# Substitutions in a minibinder against Defective in cullin neddylation protein

The target was Defective in cullin neddylation protein from Neocallimastigaceae.

Target sequence: MDFFRSMKNKIPSLREELNDSEIFKKIYRFAFLFGRQETQRSLELDIAIGLWQLLLPNKFKHLELWCDYLQNEYKRAISRDTWNLLLEFVNTVDEKMTNYDADGAWPVLIDNFVEYAKPIINNEN

Starting minibinder, 92 residues: DNEILQPLFQQLLRLLFEAFIEEEEEEEQEEEEEEEEEEEEEEQEERRRRIRRRRKRFRRLIRLLLKLIRRMRSGNADSDELEEEIREVLQQ

This is the structural model for those sequences.
């Protein structure tokens, strides 16, 4: 309850309070469960994109490119595994994606996004 | 620079945090309450209805956020209809 009371008093600075990585990770993972319909295991794409735009501004350099890729190329609901692993991607892969390990345990969707995105972000320099 | 974007962000974050905190409190309470099954079932049903109502409002606001962001990115000025709809939902 102290957390909730503190957040009420600091509503204008809520985005700054989400800089605690452990608290943010819990809330990020909860947002998937709260945003999905009770009868579905996956998260509808438009809800997922809206949630990412709520939670990841100033945290994910390529947020707009990611959301555009999903809307134009992928067009399907988001699994819980992909939702959780996108945050790990954001926290561990550099902005130019030079340290991305295609042999790692990444979802196919994230692999495909990296292949799509690297030519675009490297050519904009 | 959109005067309704910040209130919409703040309301969405507030709804998410309130739901998260309430979920944590229910998990703690369920571990402690094992004895009054009939009253518990009515309370649980009321909580489920409350959660469904809050989820529905949250999802509606998320879709409005997505529409607003798309209009801002396209360079179009926000329509009065979208702003009015957002203000109505925020005042519920």
């Amino acid at each position: 309850m102290d957390f909730f009371r503190s957040m009420k008093n600091k509503i204008p600075s809520l985005r700054e309070e989400l800089n605690d990585s452990e608290i943010f990770k819990k809330i990020y993972r909860f947002a998937f469960l709260f945003g999905r319909q009770e009868t579905q295991r996956s998260l509808e794409l438009d809800i997922a994109i809206g949630l990412w735009q709520l939670l990841l501004p100033n945290k994910f350099k390529h947020l707009e490119l990611w959301c555009d890729y999903l809307q134009n190329e992928y067009k399907r609901a988001i699994s819980r595994d992909t939702w959780n692993l996108l945050l790990e991607f954001v926290n561990t892969v550099d902005e130019k994606m030079t340290n991305y390990d295609a042999d790692g345990a990444w979802p196919v969707l994230i692999d495909n996004f990296v292949e799509y995105a690297k030519p675009i972000i490297n050519n904009e320099n | 620079d959109n005067e309704i974007l910040q209130p919409l962000f703040q309301q969405l974050l507030r709804l998410l945090f309130e739901a998260f905190i309430e979920e944590e409190e229910e998990e703690e309470q369920e571990e402690e309450e094992e004895e009054e099954e009939e009253e518990e079932e009515e309370e649980q049903e009321e909580r489920r209805r409350r959660i469904r109502r809050r989820r529905k409002r949250f999802r509606r606001l998320i879709r409005l956020l997505l529409k607003l962001i798309r209009r801002m990115r396209s360079g179009n000025a926000d329509s009065d209809e979208l702003e009015e709809e957002i203000r109505e939902v925020l005042q519920q």

All structures and binding outcomes below were predicted from computer models, and none was measured.

## Design 1: F9V + I51M

Relative to the starting design, F9V + I51M was predicted to favor complex formation. In the binder's first helix, the smaller V9 kept the contact that phenylalanine had made with target L54. In the second helix, M51 reached target F34, whereas isoleucine had lacked a steady partner, and binder L66 gained target I49. A flexible methionine suits an aromatic surface, although neither substitution was tested alone. Both were carried forward in the incumbent, the best design so far.

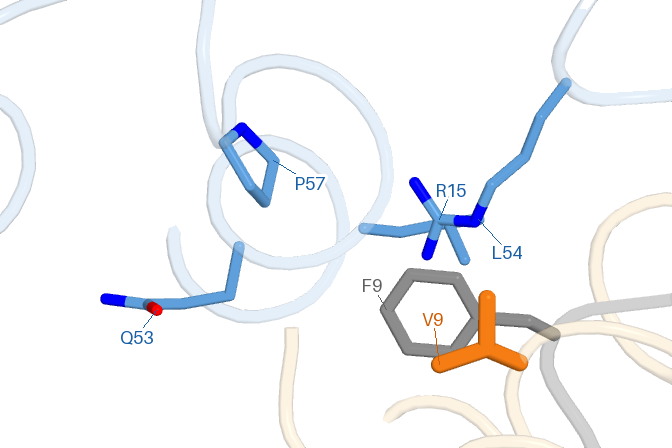
F9V near target Q53, L54 and P57, with the old side chain gray, the new one orange and target residues blue. Throughout, dashed lines are the polar contacts of just the one model drawn; the text goes by what most predictions agree on, which may be fewer bonds.

## Design 2: R59K + L66R

When R59K + L66R was modelled, the incumbent remained the better predicted binder. Binder R59 had formed a hydrogen bond to the backbone of target G35 and a salt bridge with target E44; lysine kept neither. R66 retained leucine's contacts with target D46 and I49, adding G50 and a hydrogen bond to Q71. These gains may not have repaid the loss of arginine's branched, multiply bonding head group at position 59.

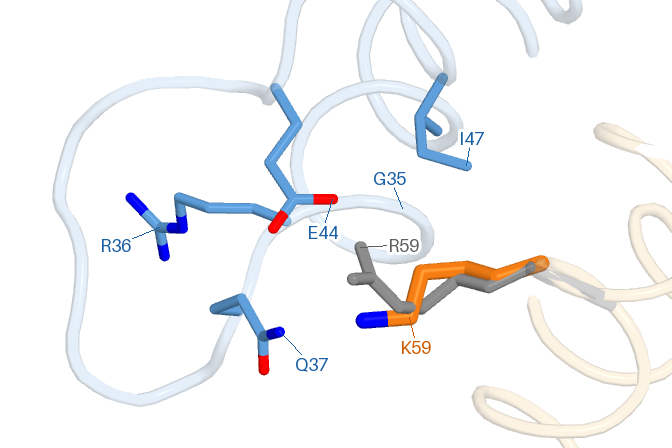
R59K beside target G35, Q37, E44 and I47.

## Design 3: E23L + R70Y

With E23L + R70Y, the design ranked far below the incumbent in predicted binding. Binder E23 had rested against target F30, while binder R70 had only grazed target Q71. The variant could not be placed reliably on the target, so the contacts did not reveal why replacing these two charged residues was so costly.

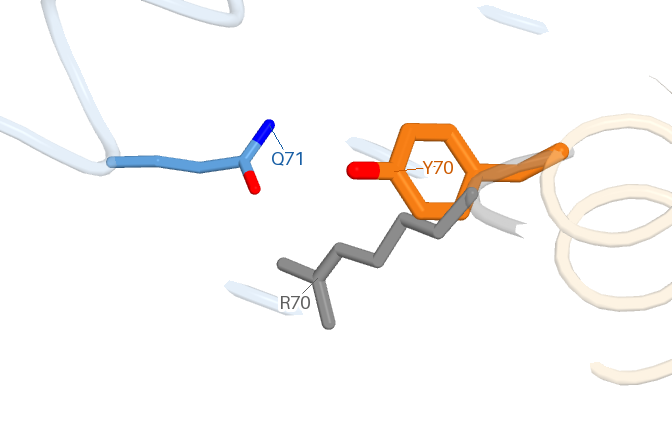
R70Y near target Q71, with the variant superposed on the earlier design's pose.

## Design 4: A19G + I62A

Compared with the incumbent, A19G + I62A was predicted to disfavor complex formation strongly, and no dependable binding arrangement emerged. Binder A19 had touched target F30 and F34, and binder I62 had covered target I47, G50 and L51. Trimming both probably removed hydrophobic packing from two helices at once, and glycine may also have loosened the first helix.

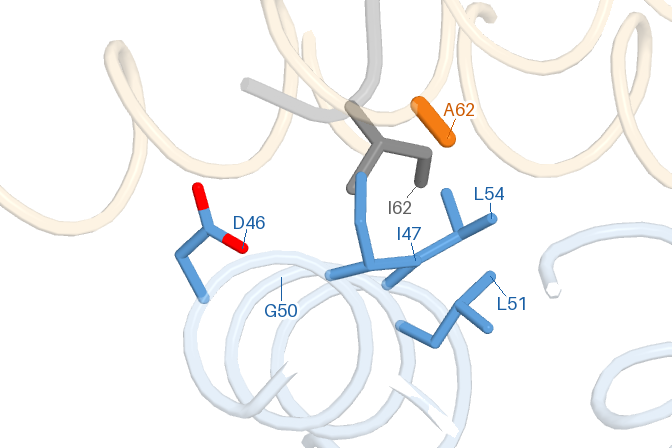
I62A among target I47, G50 and L51, with the variant overlaid on the earlier design's pose.

## Design 5: E24R + L65I

Against E24R + L65I, the incumbent was computed to be the better binder by a wide margin. Binder E24 had made no consistent contact; arginine reached target F4 but brought a positive charge close to target K26. Binder L65 had leaned on target L54, a contact that isoleucine, branching nearer the backbone, failed to keep. Repulsion and lost packing could both have contributed.

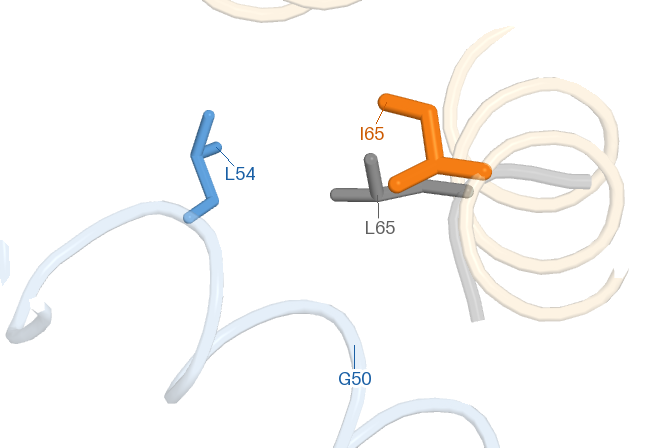
L65I beside target G50 and L54.

## Design 6: A19L + I69M

With A19L + I69M, predicted binding fell below that of the incumbent. Both positions kept their partners, L19 meeting target F30 and F34, and M69 meeting target Q53. Elsewhere, binder V9, R54 and F58 lost contact with target L54, F34 and G35, respectively, although binder E24 gained target F4. The bulkier or longer side chains may have shifted the helices out of their close fit.

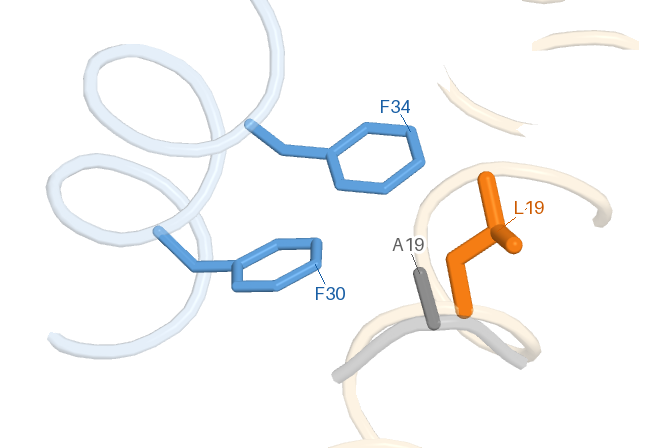
A19L against target F30 and F34.

## Design 7: A19G + I21E

Relative to the incumbent, A19G + I21E appeared to disfavor the modelled complex. Without alanine's methyl group, G19 only brushed target F30 and F34. Binder E21 exchanged isoleucine's packing against target F4, M7 and K8 for a salt bridge with K8. Binder R59 also lost its bridge to target E44, and its backbone hydrogen bond moved from target G35 to R36. Because A19G still allowed a defined complex here, I62A probably contributed to the larger loss in design 4.

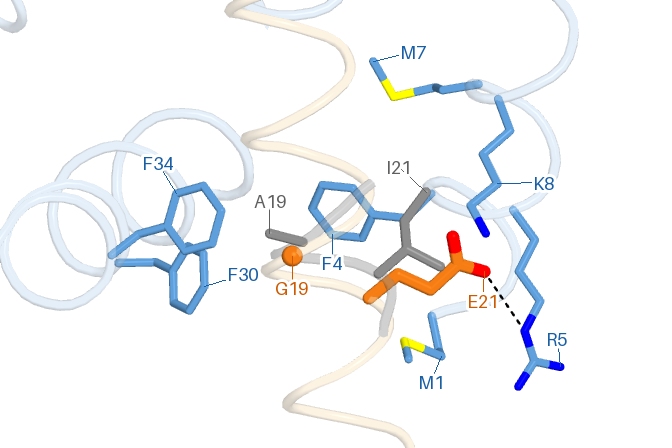
I21E and A19G with target F4, M7, K8, F30 and F34.

## Design 8: F17V + F20I

Had F17V + F20I been adopted, the binder would have been expected to fall far short of the incumbent. Binder F17 had contacted target M7, L14, L18 and I27, whereas valine met only F4. Binder I20 kept target I27 and F30 but traded K26 for F4, and binder E23 lost target F30. New contacts with target M1 and R5 suggested a rearrangement around the target's N terminus that did not compensate for removing two aromatic rings.

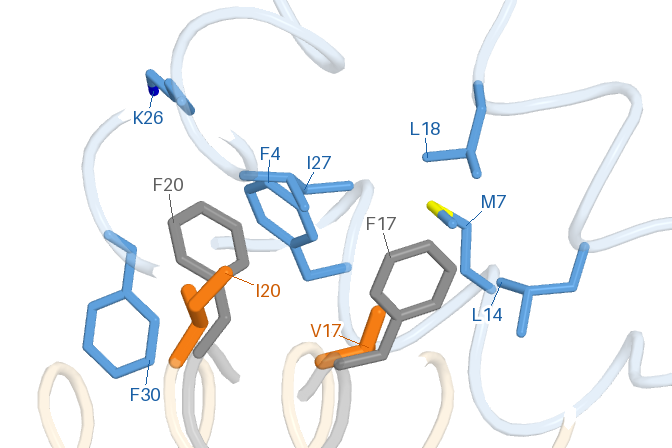
F20I and F17V with target F4, L14, L18, K26, I27 and F30.

## Design 9: F17Y + E23H

With F17Y + E23H, the design ranked above the incumbent as a predicted binder. Y17 retained only target I27 among phenylalanine's partners, H23 lay against target F30 as glutamate had, and binder F58 lost target G35. The contacts therefore did not explain the gain. Histidine's ring might suit F30 better than a carboxylate, and tyrosine might tolerate partial exposure better than phenylalanine. Both substitutions joined V9 and M51 in the new incumbent.

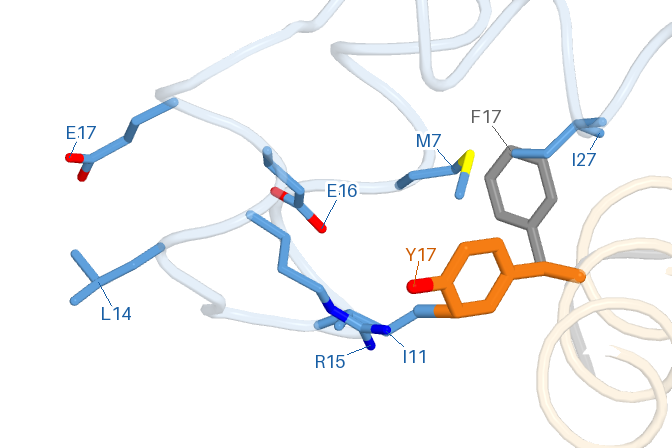
F17Y near target M7, L14 and I27.

## Design 10: R54G + D80T

Relative to the new incumbent, R54G + D80T was predicted to leave complex formation essentially unaffected. Glycine gave up most of binder R54's contact with target F34, and binder L66 lost target I49. Position 80, in the binder's third helix, had no lasting target contact with either side chain. The lost contacts seemed dispensable, but the pair was not retained.

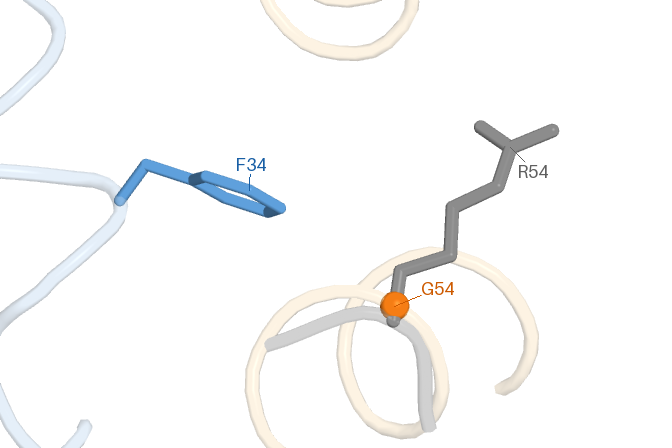
R54G beside target F34.

## Design 11: L66V + A77T

When L66V + A77T was introduced, the design roughly matched the incumbent in predicted binding and did not replace it. V66 kept target I49 but no longer reached target D46, while binder loop position 77 engaged the target neither before nor after. A smaller hydrophobic residue thus appeared sufficient at position 66.

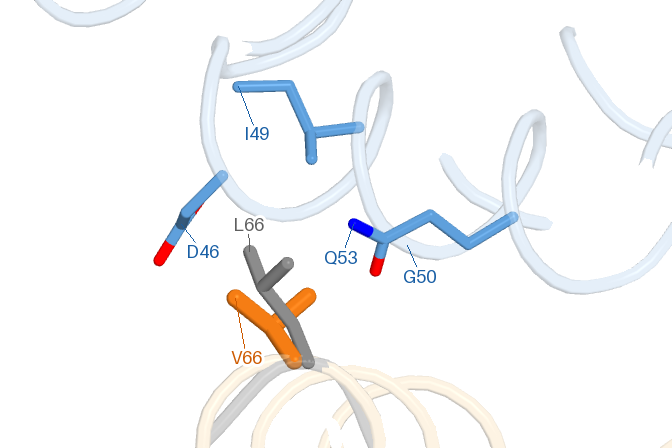
L66V near target D46 and I49, with the old binder superposed on the new pose.

## Design 12: F20L + I69V

With F20L + I69V, the design ranked below the incumbent in computed binding. L20 still touched target K26, I27 and F30, and V69 still touched target Q53. Binder L16 and F58 even gained target F34 and G35, respectively. The contacts alone did not account for the decline, though smaller side chains may have covered the same partners less completely.

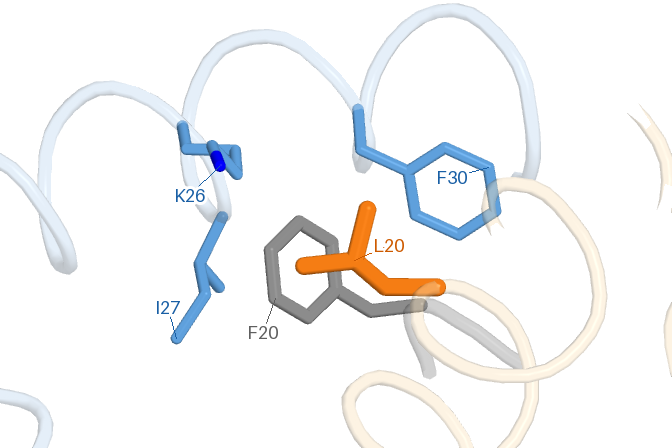
F20L against target K26, I27 and F30.

## Design 13: F20L + L66V

Compared with the incumbent, F20L + L66V was predicted to disfavor complex formation. L20 again kept phenylalanine's partners and V66 again lost target D46, while binder R14 and L16 gained target I11 and F34, respectively. Since L66V had been tolerated in design 11, F20L was the likelier cause. Together with designs 8 and 12, this suggested that the surface around target F30 preferred a broad aromatic ring to a branched aliphatic group at binder position 20.

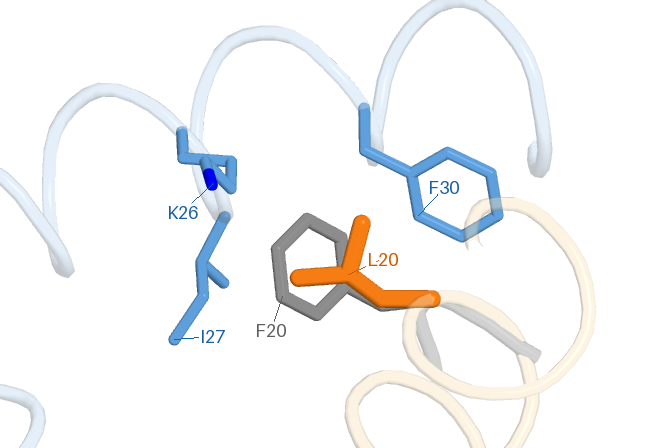
F20L with target K26, I27 and F30.

## Design 14: L12A + F58L

After L12A + F58L, the incumbent was still expected to be the better binder. A12 preserved contact with target L54 despite its smaller size. L58 kept target F34 but lost L51, so it no longer spanned the two target helices as phenylalanine had. Binder I62 gained target L54, but binder R59 lost its packing against target G35, and binder R63 its salt bridge with target E44. Reduced hydrophobic bulk plausibly left the interface underfilled.

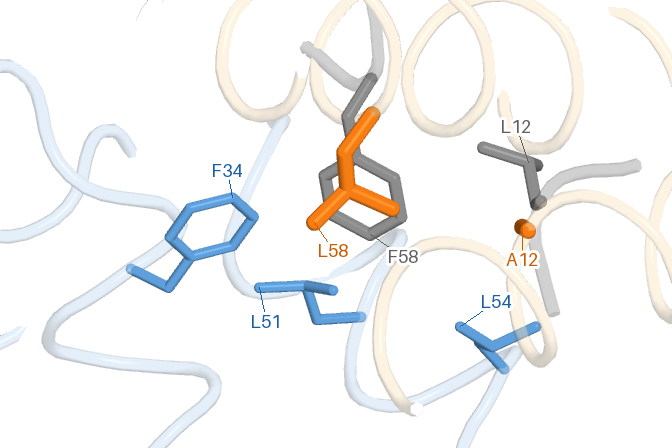
F58L and L12A with target F34, L51 and L54.

## Design 15: Q10N + R63E

With Q10N + R63E, the design ranked alongside the incumbent in predicted binding and was not kept. Binder position 10 went from no regular contact to a glancing one with target R15. E63 kept target I47 but forfeited arginine's salt bridges with target E44 and D46. Binder R70 formed a new bridge with D46, which may have cushioned the charge reversal.

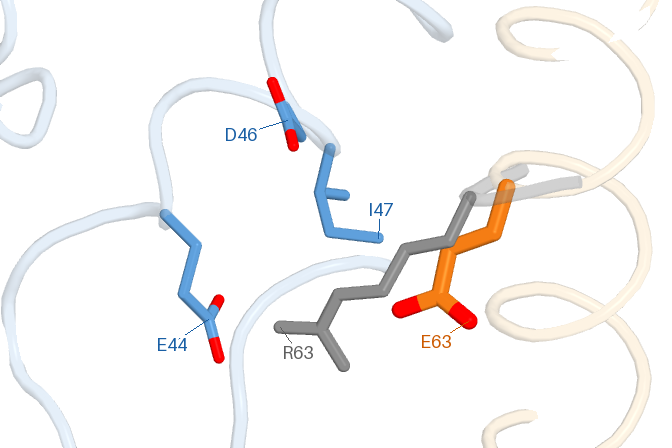
R63E beside target E44, D46 and I47.

## Design 16: L16A + F58W

Relative to the incumbent, L16A + F58W was predicted to disfavor complex formation severely. Binder L16 had nestled against target I27, F30 and A31, and binder F58 against target F34 and L51. The variant yielded no trustworthy complex. Alanine could have left a cavity while tryptophan crowded a nearby site, but their effects could not be separated.

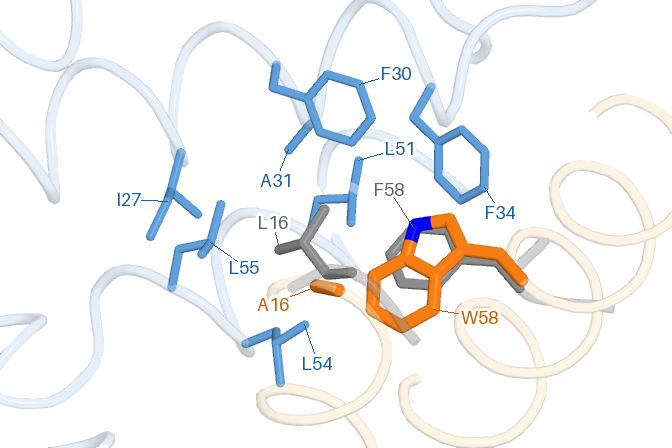
F58W and L16A with target I27, F30, A31, F34 and L51.

## Design 17: Q6N + R70E

Against Q6N + R70E, the incumbent remained the stronger predicted binder. Neither glutamine nor asparagine at binder position 6 held a target contact, while E70 turned arginine's faint touch on target Q71 into a hydrogen bond. These contacts left the decline unexplained. An added negative charge near an acidic target surface, or asparagine's poorer helix propensity, might have been responsible.

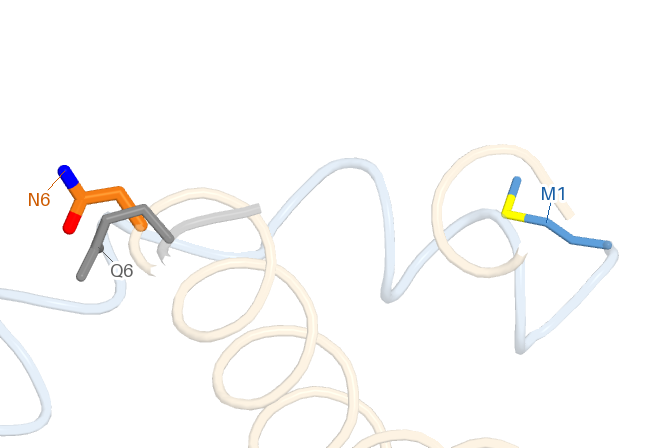
Q6N with target M1.

## Design 18: L16E + R55K

With L16E + R55K, the design ranked far below the incumbent in predicted binding, and its position on the target was uncertain. Glutamate introduced a charge where binder L16 had met the nonpolar target residues I27, F30 and A31. Binder R55 had lain against target F34 and E38, hydrogen bonding to the backbone of the former and forming a salt bridge with the latter. Burying a carboxylate was probably costly, and lysine may have been unable to make both polar interactions.

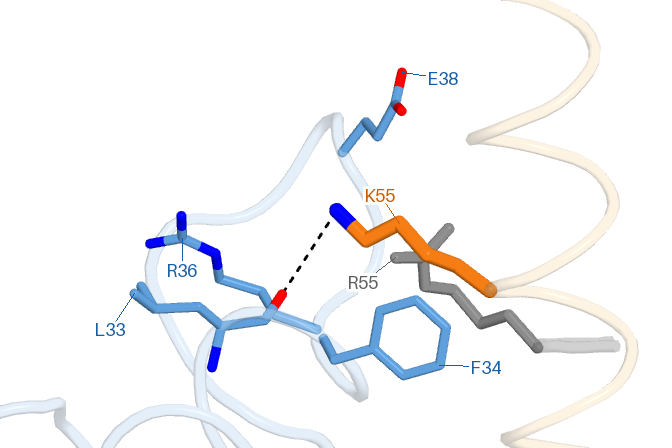
R55K near target L33, F34, R36 and E38.

## The final design: F9V + F17Y + E23H + I51M

Design 9 was the best overall, with a confidently modelled interface and better predicted binding than the starting design.

Final sequence: DNEILQPLVQQLLRLLYEAFIEHEEEEEQEEEEEEEEEEEEEEQEERRRRMRRRRKRFRRLIRLLLKLIRRMRSGNADSDELEEEIREVLQQ

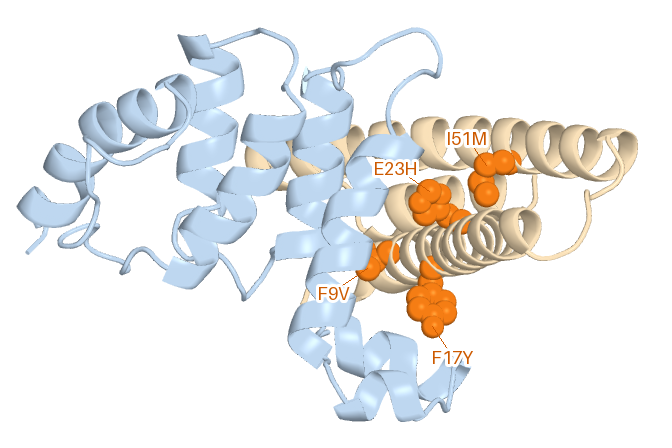
The whole final complex, with the target pale blue, the binder pale orange and the side chains that differ from the start as orange spheres.

The predictions favored a hydrophobic face shared by the binder's first two helices. L16, A19 and F20 covered the target surface around I27, F30 and F34, while F58, I62 and L65 extended the packing to target I47, L51 and L54. Because substitutions came in pairs, individual preferences remained inferences: leucine at binder positions 16 and 65, alanine at 19, phenylalanine at 20 and 58, and a substantial aliphatic residue at 62. Around this core, the models favored binder V9 with M51, and Y17 with H23.

Among polar contacts, the predictions supported keeping binder R55 and R59, each of which joined a hydrogen bond to the target backbone with a salt bridge, to target E38 and E44 respectively. Binder positions 54, 63 and 66 were more tolerant. Predicted binding declined in designs that shrank, enlarged or charged the core, placed a positive charge beside target K26, or replaced binder R70, and extra peripheral contacts did not rescue them.